**Supplementary Note: Sequential changes to an antibody Fv directed at a DUF7344 domain-containing protein**

The target was a DUF7344 domain-containing protein from an unclassified member of the Halobacteriales; the sequence used may be one domain of it.

Target sequence: MTEGPAGLPEDVIEDLVADEGCRAVLSHLAAREDPATVDDLARALAAREAGVPEDAVADEAVTTHREALFQRHLPKLTPTGVVEYDSLLCTVALDTDDERLRSRLQPFLVGTPAIRPRP

The site joined a helical surface (R66, F70, L74, P75) to a strand and loop segment running from E84 to D95, with D34, P35 and T37 in a loop at its edge. It therefore offered greasy patches beside both acidic and basic groups.

The binder was an antibody Fv. Residues are numbered sequentially along each chain, not by an antibody scheme.

Starting VH: VH: EVQLVESGGGLVQPGRSLRLSCAASGFDFSTRSMHWARQVPGKGLEWVSGISGRRSTTEYADSVKGRFAMSRDNAKNSLYLEMNSLRTEDTALYYCAKGAPQTVGGFGGGLDVWGQGTTVTVSS VL: DIQMTQSPSSLSASVGDRVTITCRASQSIINFLSWYQQKPGKAPKLLINSANDLQSGVPPWFSGSGSGTDFTLTISSLQPEDFATYYCQQLYSPPTTFGQGTKVEIK

Computed backbone of the complex, before any changes:
Amino acid sequence: MTEGPAGLPEDVIEDLVADEGCRAVLSHLAAREDPATVDDLARALAAREAGVPEDAVADEAVTTHREALFQRHLPKLTPTGVVEYDSLLCTVALDTDDERLRSRLQPFLVGTPAIRPRP
Amino acid sequence: EVQLVESGGGLVQPGRSLRLSCAASGFDFSTRSMHWARQVPGKGLEWVSGISGRRSTTEYADSVKGRFAMSRDNAKNSLYLEMNSLRTEDTALYYCAKGAPQTVGGFGGGLDVWGQGTTVTVSS
Amino acid sequence: DIQMTQSPSSLSASVGDRVTITCRASQSIINFLSWYQQKPGKAPKLLINSANDLQSGVPPWFSGSGSGTDFTLTISSLQPEDFATYYCQQLYSPPTTFGQGTKVEIK
Repeated sequence: MTEGPAGLPEDVIEDLVADEGCRAVLSHLAAREDPATVDDLARALAAREAGVPEDAVADEAVTTHREALFQRHLPKLTPTGVVEYDSLLCTVALDTDDERLRSRLQPFLVGTPAIRPRP
Repeated sequence: EVQLVESGGGLVQPGRSLRLSCAASGFDFSTRSMHWARQVPGKGLEWVSGISGRRSTTEYADSVKGRFAMSRDNAKNSLYLEMNSLRTEDTALYYCAKGAPQTVGGFGGGLDVWGQGTTVTVSS
Repeated sequence: DIQMTQSPSSLSASVGDRVTITCRASQSIINFLSWYQQKPGKAPKLLINSANDLQSGVPPWFSGSGSGTDFTLTISSLQPEDFATYYCQQLYSPPTTFGQGTKVEIK
């Protein structure tokens, strides 16, 4: 199978969606029009993991997820071109309009529990 | 070559406004974050504000929040800083600077090109 | 805001000396630190990203090290063109902040 002329390779899409951390980042960004700060992302991911509202997340959990973003998730995401990271502003934005990626993320967007805030 | 040329500096009284401009050339302006930094002569550097290359997300130093407004015109390759309610402590040389392309794994995309600056003096 | 503290504020050195400048962050910034050189009357020049990644065109006698809160810029053999003021900058948490600078002067 060869990739389509206007999209990401299918194996890249599968790899990113299979990675729980990358999937969570992409799902959060896909629900937004604007870039997210790394701090906002970290808090959202921590809230998702703990099953609590963002304003109830422990600061230690936010710090843990912020480190995971820099050590694991962003290094995997940015080389693919699906996100753009700005280090001076500490912002991340979705940098693709690939419909297959968005379709693969859909179960993680619409199944929103009452405890996961939406941007 | 990449060039950044600031203009619009001058002498103004406290409480007044001033608009700085930065003309950019030699790179794809719309894809790069752009920044203002300032320096009091003989003193250190202070980051003032930044604007992303996408969706024009802005950030400001606490010392200027609510008084300064940054914008960009990608069609004109131009960056602007509207400085309102100026104070004597805003006196400085103001630099326009370009954010480096960010590579993940290294994470440190600093300010890789700077203009020569435009002087703002706020004095009664 | 993350405070960046440089040491020393100034130093005197001779051509050929090994020069060490330190930068301390008020909280961990992992390795999100840049170093700049500024000569009198000139704009700053970016030397190092990510604590230890030399920018293209930067002489090989510059190096950076550290992680977490403590960082070092080393000039292994000071050259005449290296007399300048050096600044660190954290890029971990907005707003990005600079250290106060370290002036390297001719002895």

In the starting model, VH F107 packed on target F70, P75 and Y85, VH H35 on target L88 and L89, and VL I30 and F32 on target F70. Each mutant was made from the parent, meaning the best design so far. All structures and outcomes here were computed, and nothing was tested in the laboratory.

1. Affinity after changes Y to H at position 92 and P to A at position 94, both in CDR-L3 of VL, was predicted to stand far below that of the parent, which was retained. Y92 had hydrogen-bonded to target R66 through both backbone and side chain and packed on target R66 and F70; P94 had packed on target C90. Neither new residue was placed with confidence. Loss of the large phenol ring may have contributed, but the pair was not separated.

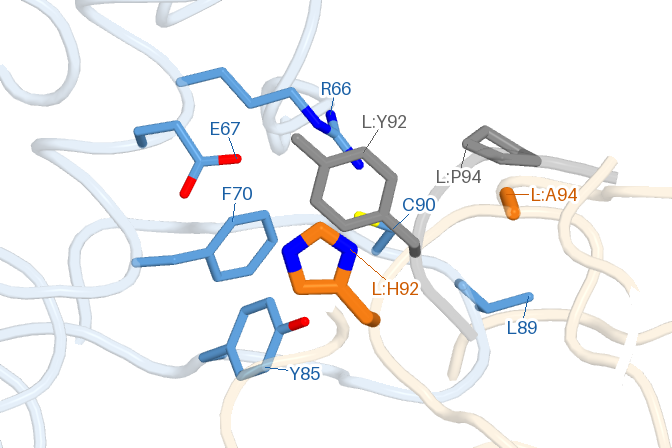
Close-up of VL Y92H and P94A, with the old side chains in gray, the new ones in orange and target residues R66, E67, F70, Y85, L89 and C90 in blue. Each close-up shows one of several predicted models, with close polar atoms joined by dashes; the text follows the consensus of the predictions, so the two can differ.

2. It was through G to Y at position 50 (CDR-H2) and V to N at position 104 (CDR-H3) in VH, with Y to R at position 92 in VL, that the binder was modified, and its predicted affinity fell sharply. The parent stayed. G50 had only grazed target L89, V104 had no steady contact, and Y92 had held target R66 and F70. No reliable placement emerged for the new residues. Arginine would bring a second positive charge towards R66, a possible but unisolated cause.

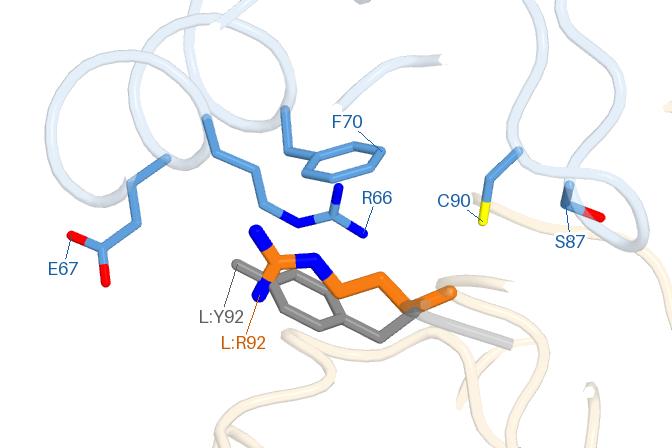
Close-up of VL Y92R, the variant laid onto the earlier design's pose, with target residues R66, E67, F70, S87 and C90.

3. S to N at position 52 of VH, in CDR-H2: no real change in predicted binding, and the parent was kept. S52 had lightly touched target D86 and L89; N52 touched both just as lightly, along with P35 and T91. Elsewhere, VH T57 lost its packing on target P35. One small polar side chain had replaced another, which may be why little changed.

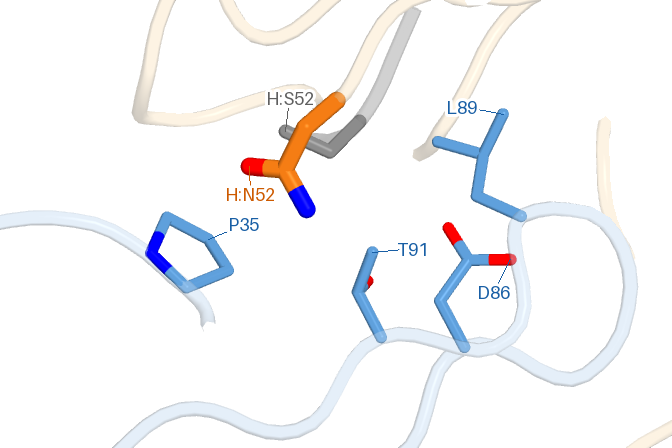
Close-up of VH S52N, with target residues P35, D86, L89 and T91.

4. Binding with G to T at position 50 of VH, in CDR-H2, was predicted to worsen greatly, so the parent was unchanged. G50 had made only slight contact with target L89, and the model gave T50 no dependable position. As this was a single change, the loss belonged to it; the likely reason is that there was little room for a side chain here.

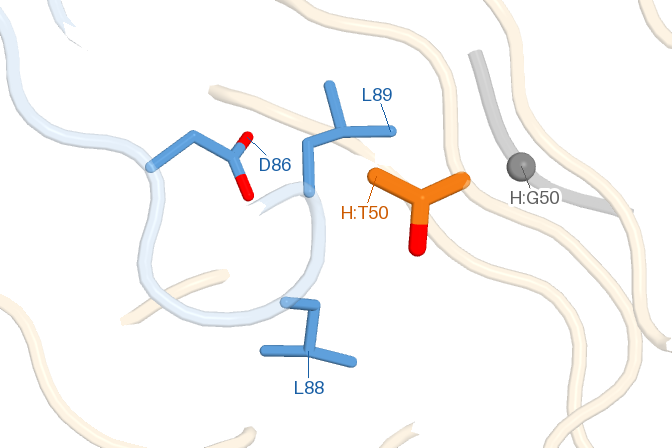
Close-up of VH G50T, with target residues D86, L88 and L89.

5. Affinity after G to L at position 50 of VH was predicted to stand far below that of the parent, which remained in place. The glycine's light touch on target L89 was again replaced by a residue without a trustworthy pose. Leucine is greasy, as is L89, so polarity alone would not explain the result; added bulk remains the simpler inference.

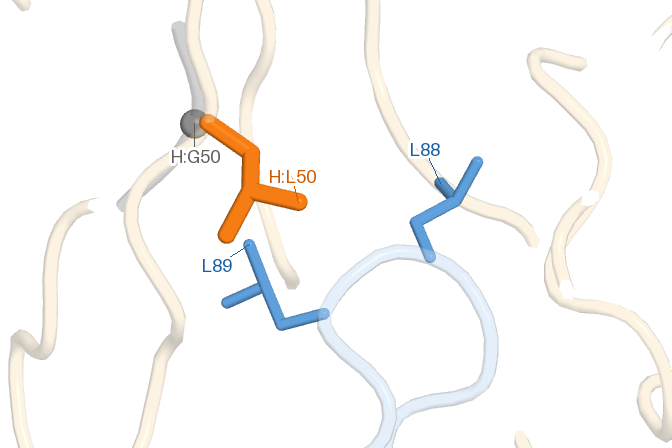
Close-up of VH G50L, the variant laid onto the earlier design's pose, with target residues L88 and L89.

6. It was through S to K at position 33 (CDR-H1) and Q to H at position 102 (CDR-H3), both in VH, that the binder was modified, and its predicted affinity fell steeply. The parent was retained. S33 had hydrogen-bonded to target D86, and Q102 had lightly touched target Y85. Neither replacement was modelled with confidence. Lysine's charge should have suited D86, so charge does not account for the loss, and the two changes were not separated.

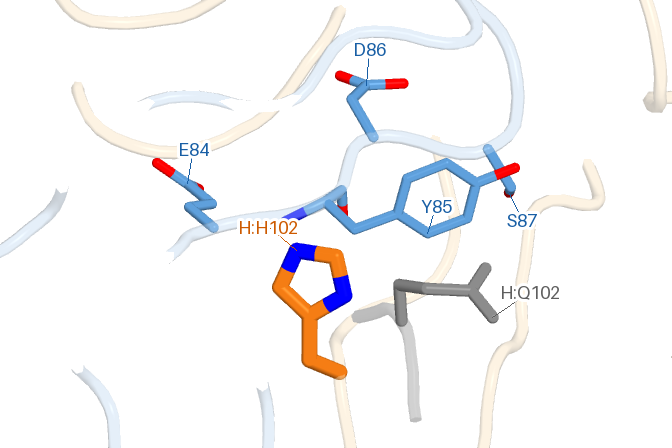
Close-up of VH Q102H, the variant laid onto the earlier design's pose, with target residues E84, Y85, D86 and S87.

7. R to K at position 54 and S to G at position 56 (CDR-H2), with G to V at position 109 (CDR-H3), all in VH: about the same predicted binding, and the parent stayed. K54 kept R54's salt bridge with target D95 but not its packing. Position 56 lacked steady contact before and after, while V109 lost the glycine's backbone hydrogen bond to target S87. S33, H35 and T57 also lost contacts, with D86, L89 and P35 respectively. The retained positive charge may have helped offset these losses.

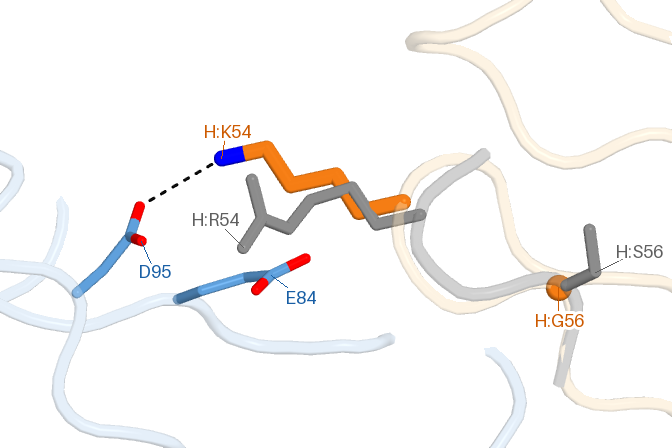
Close-up of VH R54K and S56G, the old binder laid onto the new pose, with target residues E84 and D95.

8. Binding with G to M at position 99 of VH, in CDR-H3, was predicted to improve, and this mutant became the parent. G99 had barely reached target L88, whereas M99 packed on target D86 and L88. VH R55 and Q102 also gained packing, on target E33 and E84. The long, greasy side chain probably covered L88 better than glycine could.

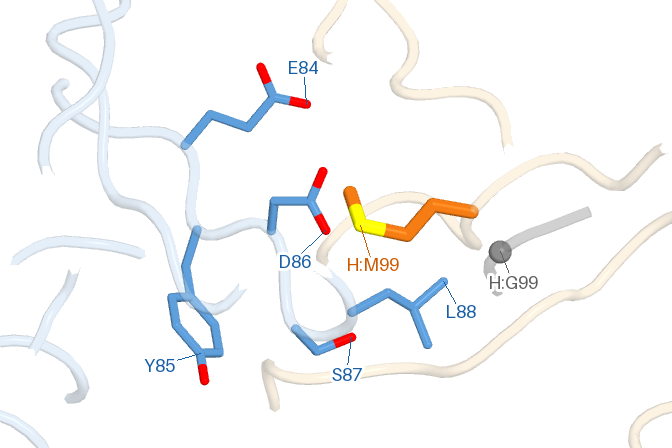
Close-up of VH G99M, with target residues E84, Y85, D86, S87 and L88.

9. Affinity after T to Y at position 57 (CDR-H2) and G to D at position 108 (CDR-H3) in VH, with I to L at position 30 (CDR-L1) in VL, was predicted to stand above that of the parent, and the mutant replaced it. T57's slight contacts with target P35 and L89 became packing on P35, L89 and T91. D108 hydrogen-bonded to target S87 through its backbone, and L30 kept I30's packing on target F70. VH R55 gained a side-chain hydrogen bond to the backbone of target L94, and VH Q102 gained bonds to S87, though some packing by R55, E59 and Q102 was lost. Tyrosine's larger surface may have helped, but no single change can be credited.

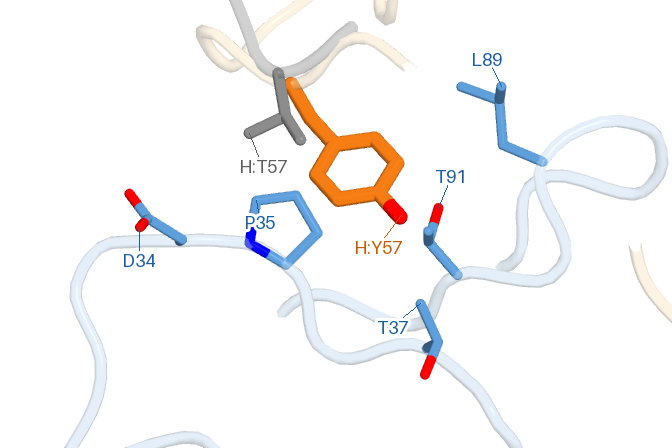
Close-up of VH T57Y, with target residues D34, P35, T37, L89 and T91.

10. It was through R to E at position 54 of VH (CDR-H2) and L to D at position 30 of VL (CDR-L1) that the binder was modified, and its predicted affinity fell. The parent was kept. R54 had formed a salt bridge with target E84, and L30 had packed on target F70; neither replacement made steady contact. VH Q102 and F107 also lost hydrogen bonds to target S87. Acidic side chains suit neither an acidic neighbor nor a greasy one, a likely reason for the joint loss.

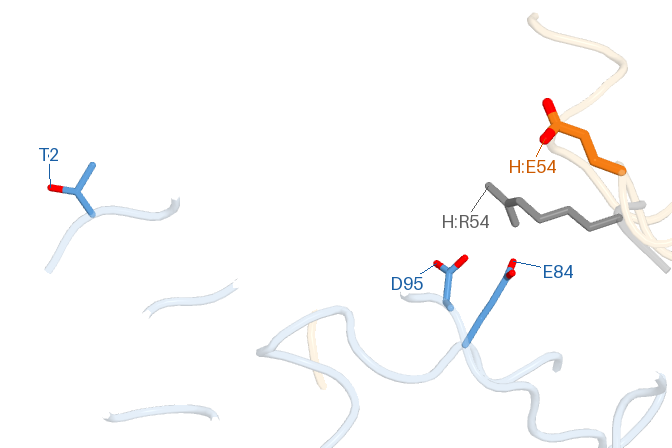
Close-up of VH R54E, with target residues T2, E84 and D95.

11. R to Y at position 32 of VH (CDR-H1) and P to S at position 94 of VL (CDR-L3): a better binder by prediction, carried forward as the parent. Position 32 had no steady target contact before or after. P94's packing on target C90 gave way to S94's light touches on L89 and C90. VH R55 gained salt bridges with target E84 and D95, while VH Y57, VH F107 and VL T96 each lost a contact. The new charge pairing may explain the gain; how the changes led to it was not evident.

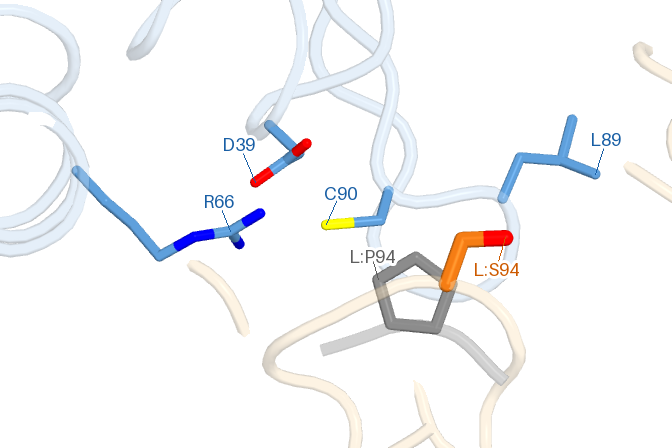
Close-up of VL P94S, with target residues D39, R66, L89 and C90.

12. Binding with R to L at position 55 (CDR-H2) and M to Y at position 99 (CDR-H3), both in VH, was predicted to worsen, and the parent was retained. R55 had paired with target E84 and D95, packed on A93 and hydrogen-bonded to the backbone of L94; L55 packed only on D34 and P35. Y99 kept M99's packing on target D86 and L88 and added hydrogen bonds to Y85 and S87, while VH Q102 lost two. Leucine cannot replace arginine's charge, which may have outweighed the gains.

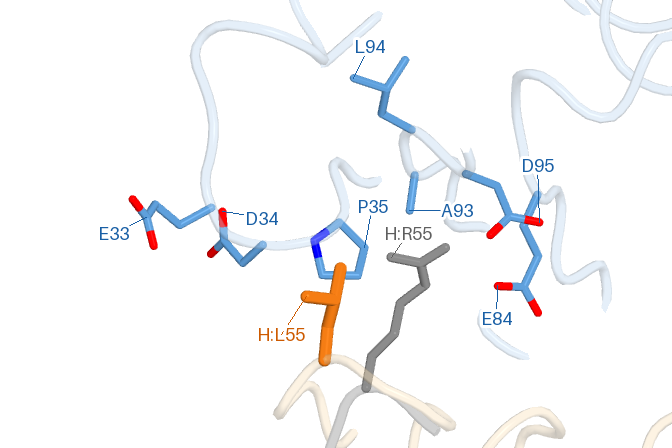
Close-up of VH R55L, with target residues E33, D34, P35, E84, A93, L94 and D95.

13. Affinity after S to E at position 93 of VL, in CDR-L3, was predicted to stand about level with that of the parent, which was not replaced. Serine and glutamate alike only brushed target R66 and C90. Glutamate could in principle pair with R66, but no salt bridge appeared, consistent with the flat result.

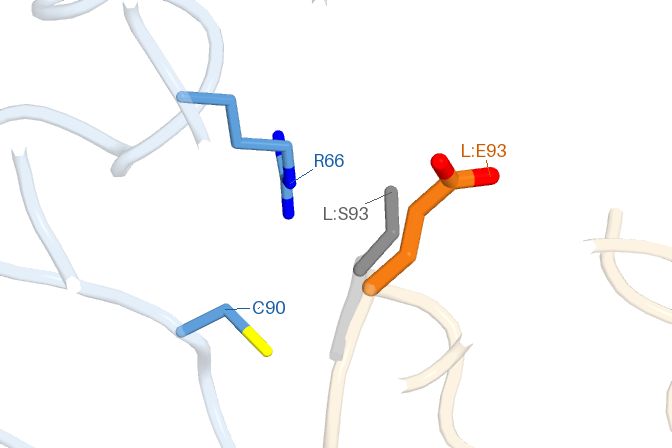
Close-up of VL S93E, with target residues R66 and C90.

14. It was through Y to E at position 92 and S to Y at position 94, both in CDR-L3 of VL, that the binder was modified, and its predicted affinity fell sharply. The parent stayed. Y92 had bonded to target R66 through its backbone and packed on R66 and F70, while S94 had lightly touched L89 and C90. Neither new residue had a confident position. Glutamate's charge should have suited R66, so loss of the aromatic ring is a likelier factor, though S94Y may have contributed.

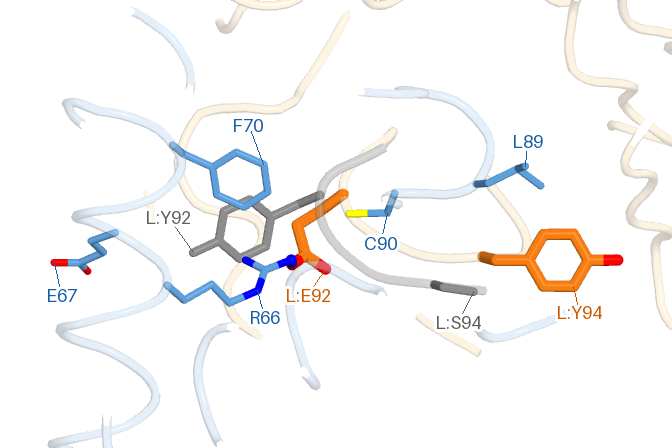
Close-up of VL Y92E and S94Y, with target residues R66, E67, F70, L89 and C90.

15. E to L at position 59 of VH (CDR-H2) and F to L at position 32 of VL (CDR-L1): a better binder by prediction, and the new parent. E59 had packed on target L89; L59 packed on L89 and also T37. At VL position 32, both phenylalanine and leucine packed on target F70. Exchanging a charged side chain for a greasy one beside L89 may have helped, but the two changes were not tested apart.

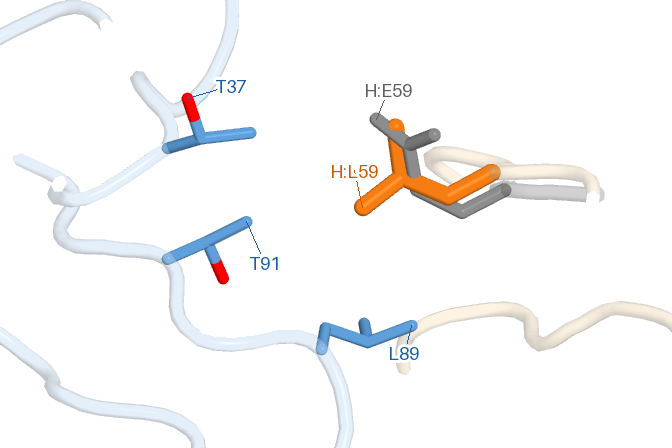
Close-up of VH E59L, with target residues T37, L89 and T91.

16. Binding with T to N at position 96 of VL, in CDR-L3, was predicted to worsen, and the parent was kept. T96 had only skimmed target L88. N96 packed on L88 and its side chain hydrogen-bonded to the backbone of target S87 and L88. The contacts therefore improved on paper and do not explain the loss.

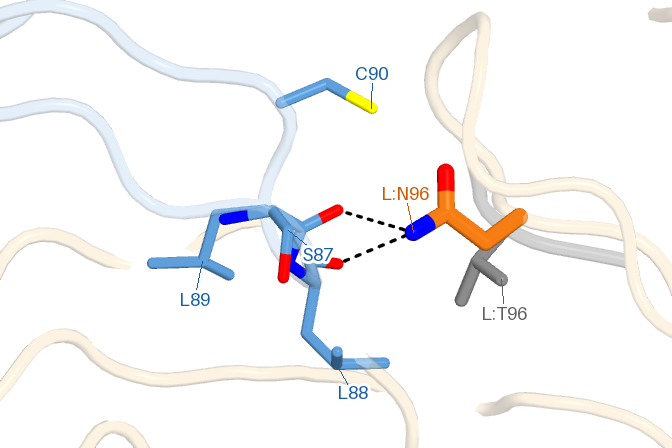
Close-up of VL T96N, with target residues S87, L88, L89 and C90.

17. Affinity after G to T at position 109 of VH (CDR-H3) and N to S at position 52 of VL (CDR-L2) was predicted to stand below that of the parent, which was retained. G109 had lightly touched target S87 and L88; T109 hydrogen-bonded to S87 through backbone and side chain. VL position 52 had no steady contact either way. However, VH Q102 and D108 lost hydrogen bonds to S87, and VH F107 lost its packing on target F70. These losses may have outweighed the local gain.

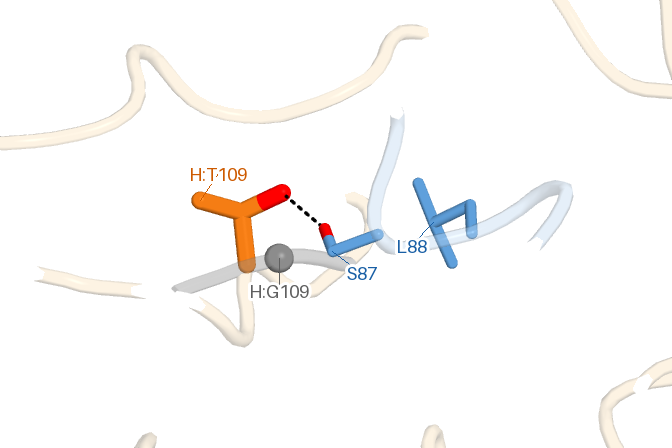
Close-up of VH G109T, with target residues S87 and L88.

The best design overall was therefore the mutant from paragraph 15. It was predicted to bind far better than the starting Fv and carried G99M, T57Y, G108D, R32Y and E59L in VH, with I30L, P94S and F32L in VL.

Final VH: VH: EVQLVESGGGLVQPGRSLRLSCAASGFDFSTYSMHWARQVPGKGLEWVSGISGRRSYTLYADSVKGRFAMSRDNAKNSLYLEMNSLRTEDTALYYCAKMAPQTVGGFDGGLDVWGQGTTVTVSS VL: DIQMTQSPSSLSASVGDRVTITCRASQSILNLLSWYQQKPGKAPKLLINSANDLQSGVPPWFSGSGSGTDFTLTISSLQPEDFATYYCQQLYSSPTTFGQGTKVEIK

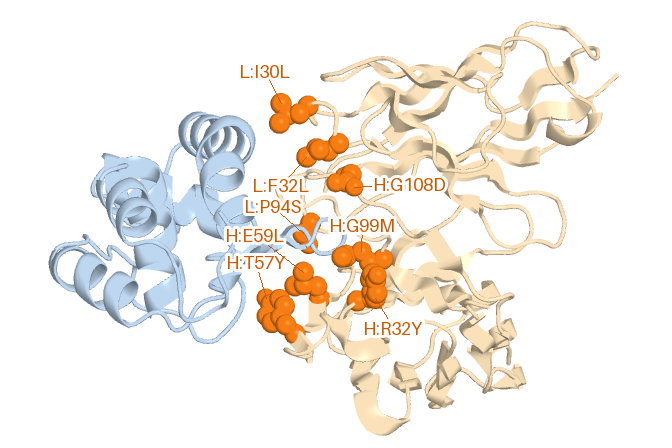
The whole final complex, with the target in pale blue, the binder in pale orange and the side chains that differ from the start shown as orange spheres.

**What this target wants from a binder**

The predictions favored greasy side chains over the target's L88 and L89. M99 of VH was the clearest case, since G to M was tested alone; L59 beside L89 and T37 agreed, though it arrived with another change. Around target F70, VH F107 and VL L30 and L32 formed a hydrophobic cluster, and an acidic residue at VL position 30 is best avoided, with the caution that it was tried only alongside R54E.

Tyrosine at VL position 92 is worth keeping. Histidine, arginine and glutamate were all predicted to be far worse, although always in company, and in the final model Y92 still packed on target R66 and F70. At VH position 50 the case was firmer: threonine and leucine each failed alone, so glycine is favored.

Near target E84 and D95, the predictions favored positive charge. R55 of VH paired with both, and replacing it with leucine, together with M99Y, was expected to weaken binding. Lysine was tolerated at VH position 54, whereas glutamate accompanied a loss.

Target S87 was met by the side chain of VH Q102 and the backbone of D108, an arrangement best left undisturbed. As T96N and G109T showed, an added hydrogen bond did not guarantee stronger predicted binding.